# Shaping a nanobody against an OmpR/PhoB-type domain

A phenylalanine projects from a helix of our target, an OmpR/PhoB-type domain-containing protein, and marks a nonpolar patch beside an exposed β-strand. Our binder is a nanobody (VHH) modelled against this surface. All structures and binding outcomes here are computational estimates, and none has been measured.

Target sequence: MQRTAQVDGRQLDLTYLEFELLAHLVAHPGRVHSRDHLVSTVWGYGHVGDGRTVDVHIARLRRKLGAGHRDTIRTVRRVGYKYVPAAAH

Starting nanobody: QVQLVESGGGLVQPGGSLRLSCAASGFTFSDYGLSWVRQAPGEGFEWVSSINIDGTTQDGDSAKGRFTTSRDDAKNTLYLQMSNLQPEDTGVYYCATTLNHGHFFLFDSWGQGTQVTVSS

This is the structural model for those sequences.
Amino acid sequence: MQRTAQVDGRQLDLTYLEFELLAHLVAHPGRVHSRDHLVSTVWGYGHVGDGRTVDVHIARLRRKLGAGHRDTIRTVRRVGYKYVPAAAH
Amino acid sequence: QVQLVESGGGLVQPGGSLRLSCAASGFTFSDYGLSWVRQAPGEGFEWVSSINIDGTTQDGDSAKGRFTTSRDDAKNTLYLQMSNLQPEDTGVYYCATTLNHGHFFLFDSWGQGTQVTVSS
Repeated sequence: MQRTAQVDGRQLDLTYLEFELLAHLVAHPGRVHSRDHLVSTVWGYGHVGDGRTVDVHIARLRRKLGAGHRDTIRTVRRVGYKYVPAAAH
Repeated sequence: QVQLVESGGGLVQPGGSLRLSCAASGFTFSDYGLSWVRQAPGEGFEWVSSINIDGTTQDGDSAKGRFTTSRDDAKNTLYLQMSNLQPEDTGVYYCATTLNHGHFFLFDSWGQGTQVTVSS
């Protein structure tokens, strides 16, 4: 059985790296992660990408989260990204 | 290596009860949140319930009032006590290690599932 992710009961069709990225962000709510930190943590120290690799995967992840949840993945300009849980209604 | 093995499924009549077990090995059970997830024929996965490392539970709409989730860290076992079962509860029930926060549930390691069939 492959790893799966859901948001509000809706199954997300994530790639391996998208799952790893989402899991790392969700595990550390509110923490700002630099692009370099995300590369080393999610892609690993032996797999070299630049910050654009992170940006592309964030964009894909946001698209898959949909309009109701994409804003929980926040851009911190010139620094990186963080996860901030959606407010309860 | 991580293993999760569900058991306790079977055929029951509407209104009946079952207790499912999920035996875990290959990891430190007490360090992980756990969930029950089910899949009816031809449908996607439906989250049933979760239990945190401190024993607090969260229930999906289908479980509220009818199902009780518990864990026994000394036996490395997750349980689901189901009552007042109805035909719509039919499906394969899986346990999974879980990371959850806010509206997200991420299911990392899964068992192979146990079949529950409720027939009229």

Numbering is sequential along each chain and follows no antibody scheme. The nanobody meets the target mainly through its CDR3 loop, where His103, Phe105 and Phe107 form backbone hydrogen bonds with the target's Asp8, Gln6 and Thr4, much as neighbouring strands do in a sheet. Between them, the binder's Phe104 and Leu106 reach into the nonpolar patch. Its Leu99, His101 and Asp108 make flanking contacts, and framework residues Phe45, Tyr94 and Trp110 gather around the target's Met1.

Each round makes one or two substitutions in the nanobody, always starting from the best design so far.

## Round 1: Leu99Ala + Leu106Arg

Leu99Ala + Leu106Arg gives a large loss of predicted affinity. Leu99 originally lies against the target's Ala23, Val26 and Ala27, and Leu106 sits among its Ala5, Phe19, Leu22 and Ala23. The variant cannot be placed reliably on the target. Alanine removes nonpolar surface and arginine brings charge into an oily site, so either could be responsible. We keep the starting design.

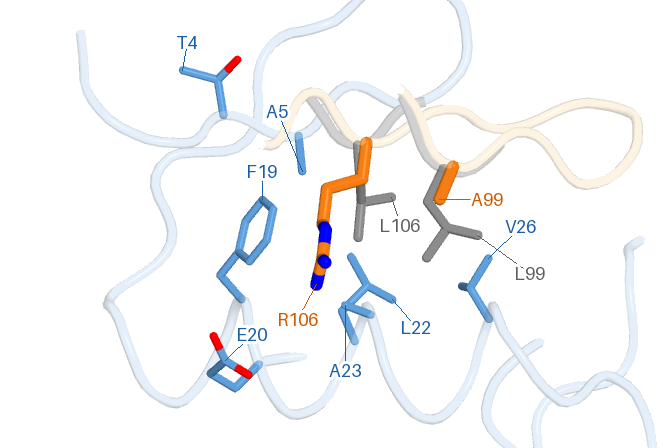
Leu99Ala + Leu106Arg is laid onto the earlier design's pose, with old side chains in gray, new ones in orange, and target residues including Phe19, Leu22, Ala23 and Val26 in blue. These views use one predicted model apiece and draw its polar contacts as dashes; the description keeps to bonds found in a majority of the models.

## Round 2: His101Met

Predicted binding deteriorates after His101Met, and the substitution is dropped. Histidine touches the target's Pro29, Tyr83 and Pro85, and its backbone forms a hydrogen bond with Tyr83. With methionine, the modelled complex becomes uncertain. A flexible, nonpolar chain may suit this spot less well than a polar group does.

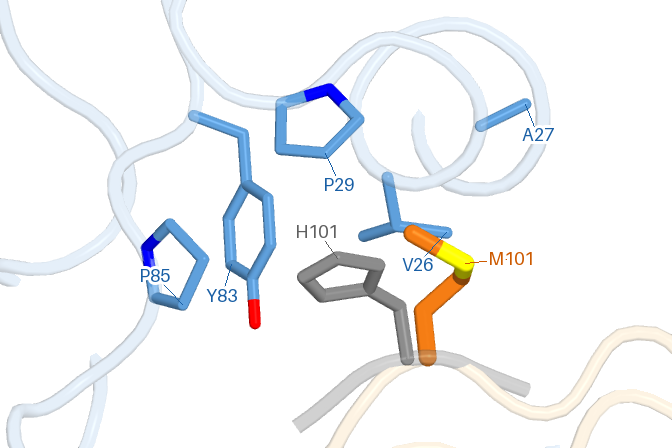
His101Met is shown beside the target's Val26, Pro29, Tyr83 and Pro85.

## Round 3: Ser109Asp

Compared with the best design so far, Ser109Asp is predicted to bind better. Neither serine nor aspartate makes a lasting contact with the target from this CDR3 position, so the contacts do not explain the gain. An effect on loop shape or longer-range electrostatics is possible. Asp109 is carried forward.

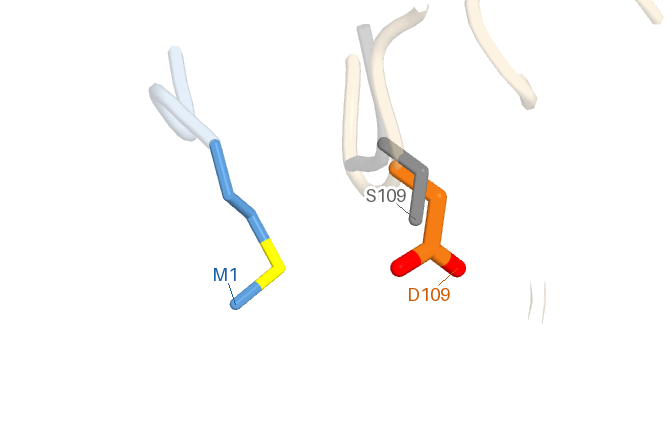
Ser109Asp is shown with the target's Met1.

## Round 4: His101Glu + Leu106Thr

His101Glu + Leu106Thr brings a steep fall in predicted affinity and is discarded. In the current model, His101 hydrogen-bonds to the target's Tyr83 through both side chain and backbone, while Leu106 occupies the patch around the target's Phe19. No dependable arrangement emerges for the variant. Glutamate adds charge beside the target's prolines, and threonine is smaller and more polar than leucine, but we cannot separate their effects.

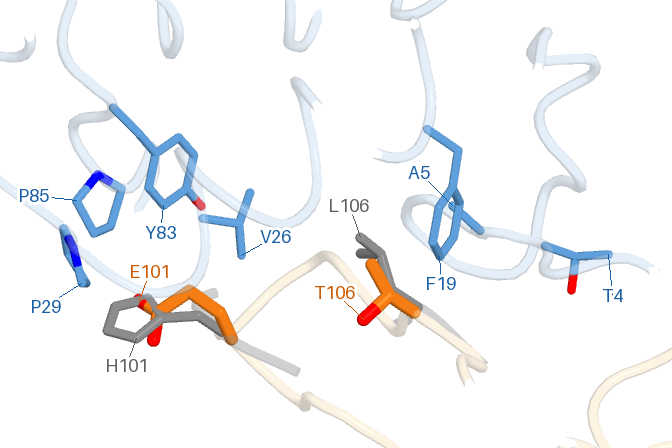
His101Glu + Leu106Thr is shown with target residues including Ala5, Phe19, Pro29 and Tyr83.

## Round 5: His103Gly

Modelled binding deteriorates sharply after His103Gly. Histidine bonds to the target's Asp8 through both backbone and side chain, and also touches its His69. The glycine variant has no trustworthy placement. Glycine could in principle make the same backbone bond, so the loss may reflect the missing side chain or extra flexibility at the end of the paired strand. Histidine stays.

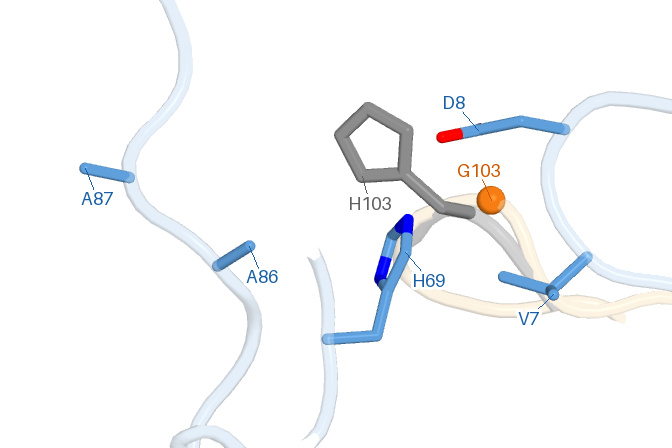
His103Gly is shown near the target's Val7, Asp8 and His69.

## Round 6: Phe105Ile + Leu106Phe

Set against the best design so far, Phe105Ile + Leu106Phe is judged equivalent in predicted binding. Ile105 preserves the backbone bond to the target's Gln6. Phe106 keeps all of leucine's partners and reaches the target's Val26 as well. Elsewhere, His101 gains contact with that same valine and Phe104 with the target's Leu12, but Leu99 loses its hold on the helix. The patch seems to accept a larger nonpolar group, perhaps at a neighbour's expense. The pair is not adopted.

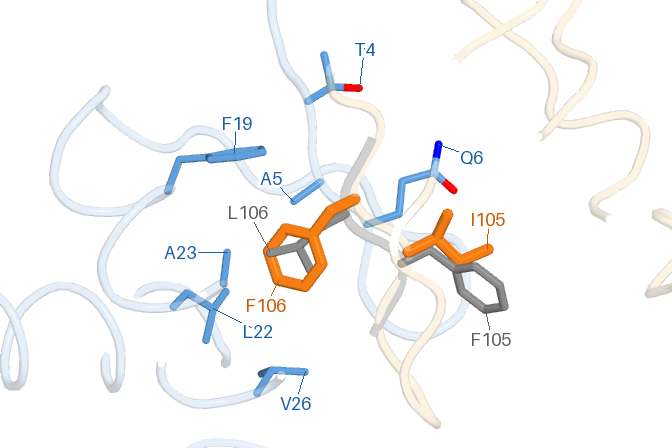
Phe105Ile + Leu106Phe is shown with the target's Gln6, Phe19, Leu22 and Val26.

## Round 7: Leu99Pro

Leu99Pro causes a large drop in predicted affinity. Leucine covers the target's Ala23, Val26 and Ala27, whereas the proline variant cannot be positioned with confidence. Proline has less reach, restricts the backbone and lacks an amide hydrogen, so it may both uncover the helix and distort CDR3. We retain leucine.

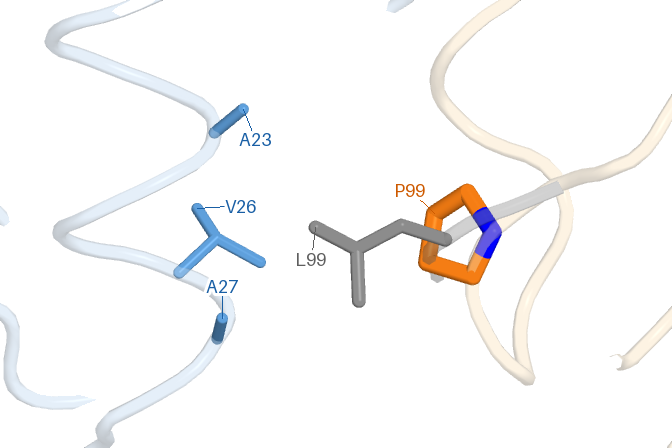
Leu99Pro is laid onto the earlier design's pose beside the target's Ala23, Val26 and Ala27.

## Round 8: His103Lys

Predicted binding remains comparable after His103Lys. Lysine keeps the backbone bond to the target's Asp8 and still rests against Asp8 and His69, although the side-chain hydrogen bond disappears. Taken with glycine, this suggests that having a side chain to support the backbone matters more here than the histidine ring itself. The best design so far is unchanged.

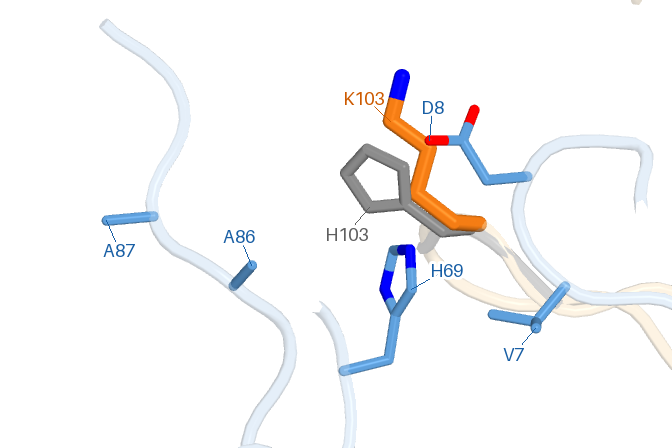
His103Lys is shown beside the target's Val7, Asp8 and His69.

## Round 9: Phe105Tyr + Leu106Val

Phe105Tyr + Leu106Val is predicted to bind far worse than the best design so far, and is set aside. Before the change, Phe105 pairs with the backbone of the target's Gln6 and Leu106 reaches across to the helix. Afterwards, the complex is too uncertain to read. Tyrosine adds a hydroxyl and valine shortens a side chain, and this round alone cannot tell us which matters.

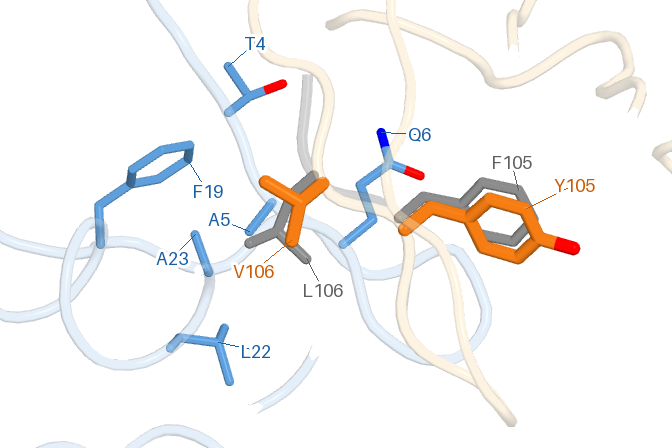
Phe105Tyr + Leu106Val is shown with the target's Ala5, Gln6, Phe19 and Leu22.

## Round 10: Leu106Val

Leu106Val alone produces a large loss of predicted affinity, again without a reliable placement. Valine is therefore sufficient for a loss like the previous one, and the effect of Tyr105 remains unknown. Although nonpolar, valine is shorter than leucine and branches closer to the backbone, so it probably cannot span the space between the target's Ala5, Phe19, Leu22 and Ala23. Leu106 stays.

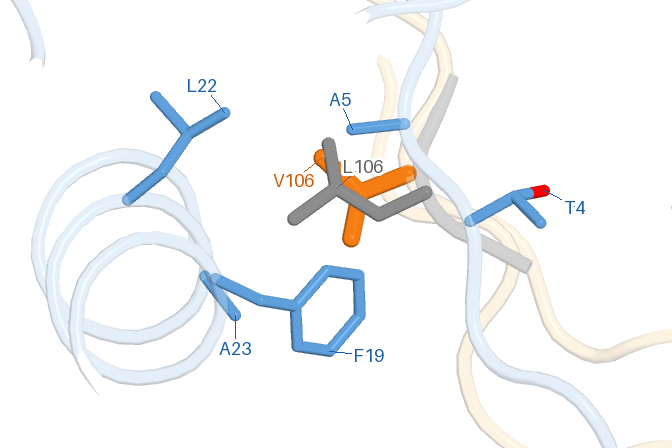
Leu106Val is shown among the target's Ala5, Phe19, Leu22 and Ala23.

## Round 11: Phe104Leu

Computed binding improves after Phe104Leu. Phenylalanine contacts the target's Val7, Leu22, Val26, Leu65 and Tyr83, of which leucine keeps Val7, Leu22 and Tyr83. The loop also adjusts: His101 gains a hydrogen bond to the backbone of the target's Val26 and loses its own backbone bond to Tyr83. Leu99 parts from the target's Val26, and His103 from its His69.

Notice that a design can do better while touching less. One interpretation is that the smaller, more flexible leucine lets the loop settle more comfortably. Leu104 is carried forward with Asp109.

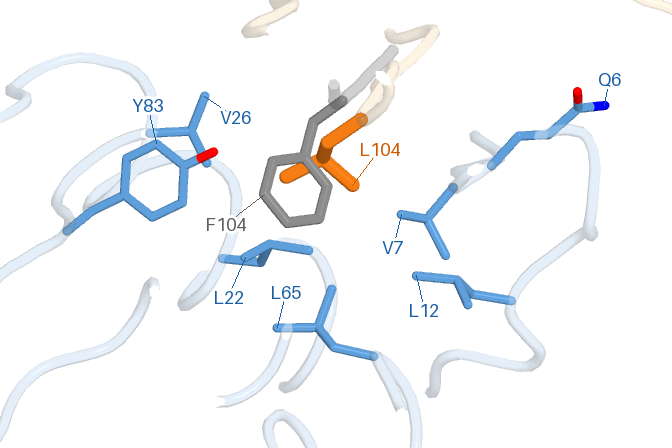
Phe104Leu is shown among the target's Val7, Leu22, Val26, Leu65 and Tyr83.

## Round 12: Asp108Gly

Against the best design so far, Asp108Gly comes out about equal in predicted binding. Aspartate leans on the target's Arg3, while glycine only grazes its Met1, Gln2 and Arg3. The framework also releases Met1, with the binder's Phe45 and Trp110 meeting Gln2 instead. This end of the target appears to allow more than one arrangement. We keep Asp108.

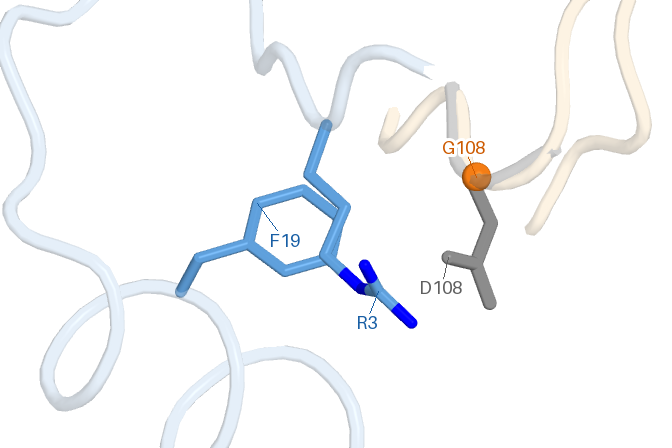
Asp108Gly is shown with the target's Arg3 and Phe19.

## Round 13: Phe105Gln

Phe105Gln lowers predicted affinity and is not kept. The backbone bond to the target's Gln6 survives, so the direct contact does not explain the loss. Other contacts shift: among them, Leu99 trades the target's Ala23 for Phe19, and His101 loses both its bond to the target's Val26 and its contact with Pro29. A nonpolar side chain at 105 may help hold the loop in shape.

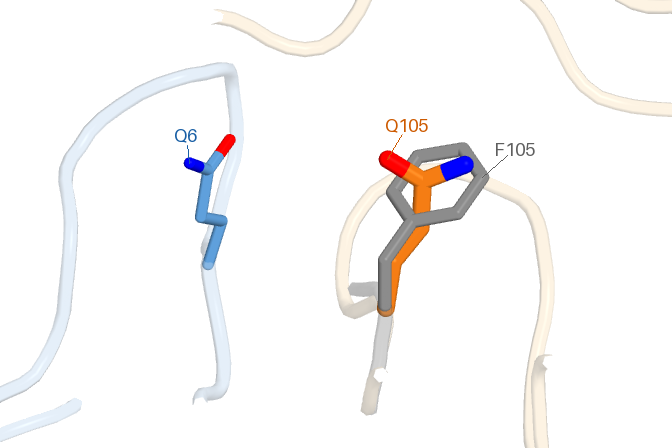
Phe105Gln is shown beside the target's Gln6.

## Round 14: Phe105Met + Asp108Glu

Expected binding stays much the same after Phe105Met + Asp108Glu. Met105 maintains the backbone bond to the target's Gln6, and Glu108 lies against its Phe19 in place of Arg3. Leu99 and His103 regain contact with the target's Val26 and His69, respectively. The result fits a nonpolar preference at 105, although the two substitutions could offset each other. Neither is carried forward.

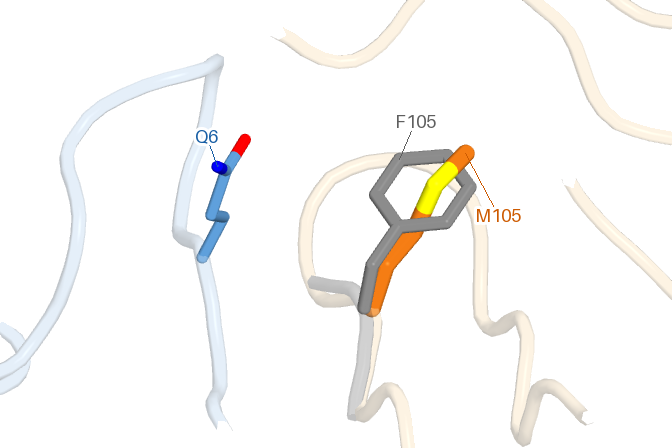
Phe105Met is shown beside the target's Gln6.

## Round 15: Phe107Met

Phe107Met is judged far worse in predicted binding than the best design so far. Phenylalanine pairs with the backbone of the target's Thr4 and lies against its Gln6, whereas methionine yields no convincing complex. A flat, rigid ring may brace this end of the strand in a way that a flexible chain cannot. Phe107 stays.

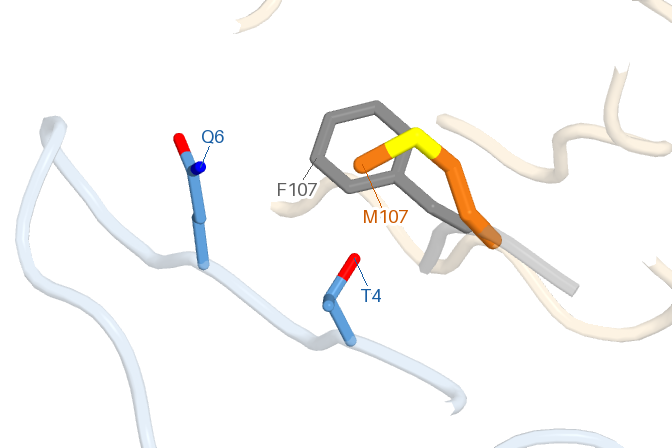
Phe107Met is shown with the target's Thr4 and Gln6.

## Round 16: His101Ser + His103Ser

His101Ser + His103Ser yields a gain in predicted affinity. Ser101 gives up histidine's contacts with the target's Val26, Pro29 and Pro85, but stays against Tyr83 and forms a hydrogen bond with it. Ser103 keeps the backbone bond to the target's Asp8 and adds one from its side chain. Meanwhile, Leu99 recovers the target's Val26 and Leu104 leaves Tyr83.

Small hydroxyl groups plausibly suit these polar partners at the border of the patch, though neither serine can be credited alone. Both are carried forward.

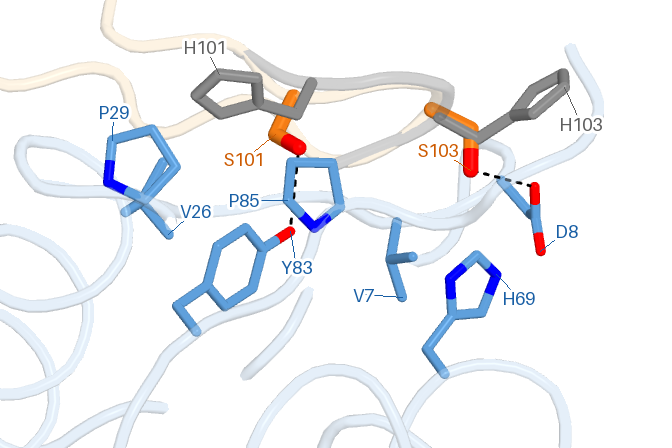
His101Ser + His103Ser is shown with target residues including Asp8, His69, Tyr83 and Pro85.

## Round 17: Ser101Val

Predicted binding weakens after Ser101Val. Valine touches the target's Val26, Tyr83 and Pro85, and Leu104 returns to Tyr83, but serine's hydrogen bond is gone. The added nonpolar contact apparently does not repay that loss, which agrees with the methionine result in round 2. We keep Ser101.

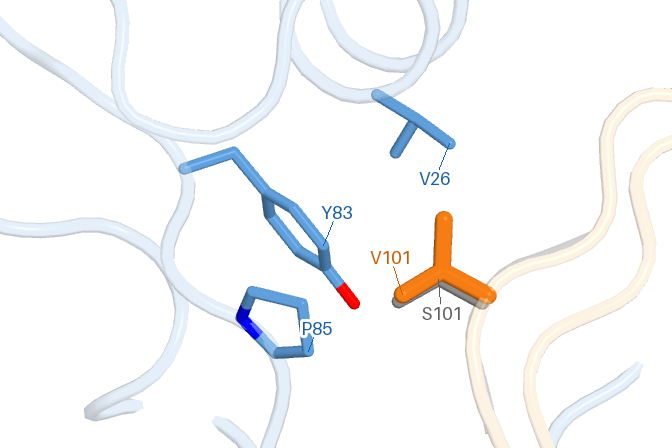
Ser101Val is shown beside the target's Val26, Tyr83 and Pro85.

## The resulting design

The best design overall comes from round 16 and carries His101Ser + His103Ser + Phe104Leu + Ser109Asp. It is predicted to bind far better than the starting nanobody, and its interface is modelled with confidence.

Final nanobody: QVQLVESGGGLVQPGGSLRLSCAASGFTFSDYGLSWVRQAPGEGFEWVSSINIDGTTQDGDSAKGRFTTSRDDAKNTLYLQMSNLQPEDTGVYYCATTLNSGSLFLFDDWGQGTQVTVSS

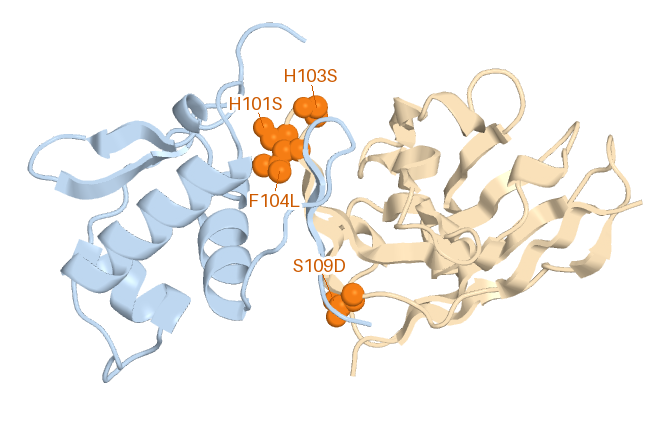
The whole final complex is shown with the target in pale blue, the binder in pale orange, and the side chains that differ from the start as orange spheres.

## What this target wants from a binder

The predictions favor a CDR3 whose positions 103, 105 and 107 pair with the backbone of the target's Asp8, Gln6 and Thr4, while leucines at 99, 104 and 106 cover the adjoining nonpolar surface. Binder position 106, beside the target's Phe19, appears to need a nonpolar side chain with at least leucine's reach. At 104, leucine is preferred to phenylalanine, whereas 107 does much better with phenylalanine than with methionine. Position 105 seems to accept several nonpolar residues.

At the border, the predictions favor serines together at binder positions 101 and 103, hydrogen-bonded to the target's Tyr83 and Asp8. The binder's Asp108 forms a salt bridge with the target's Arg3 in the final model, though it is replaceable in earlier rounds, and Asp109 helps without a steady contact.

The changes to avoid, as modelled, are shortening the side chain at 106, placing proline at 99 or glycine at 103, using methionine or valine at 101, and putting glutamine at 105. Polar or charged residues at 106 also look unfavorable, although they appear only alongside other substitutions.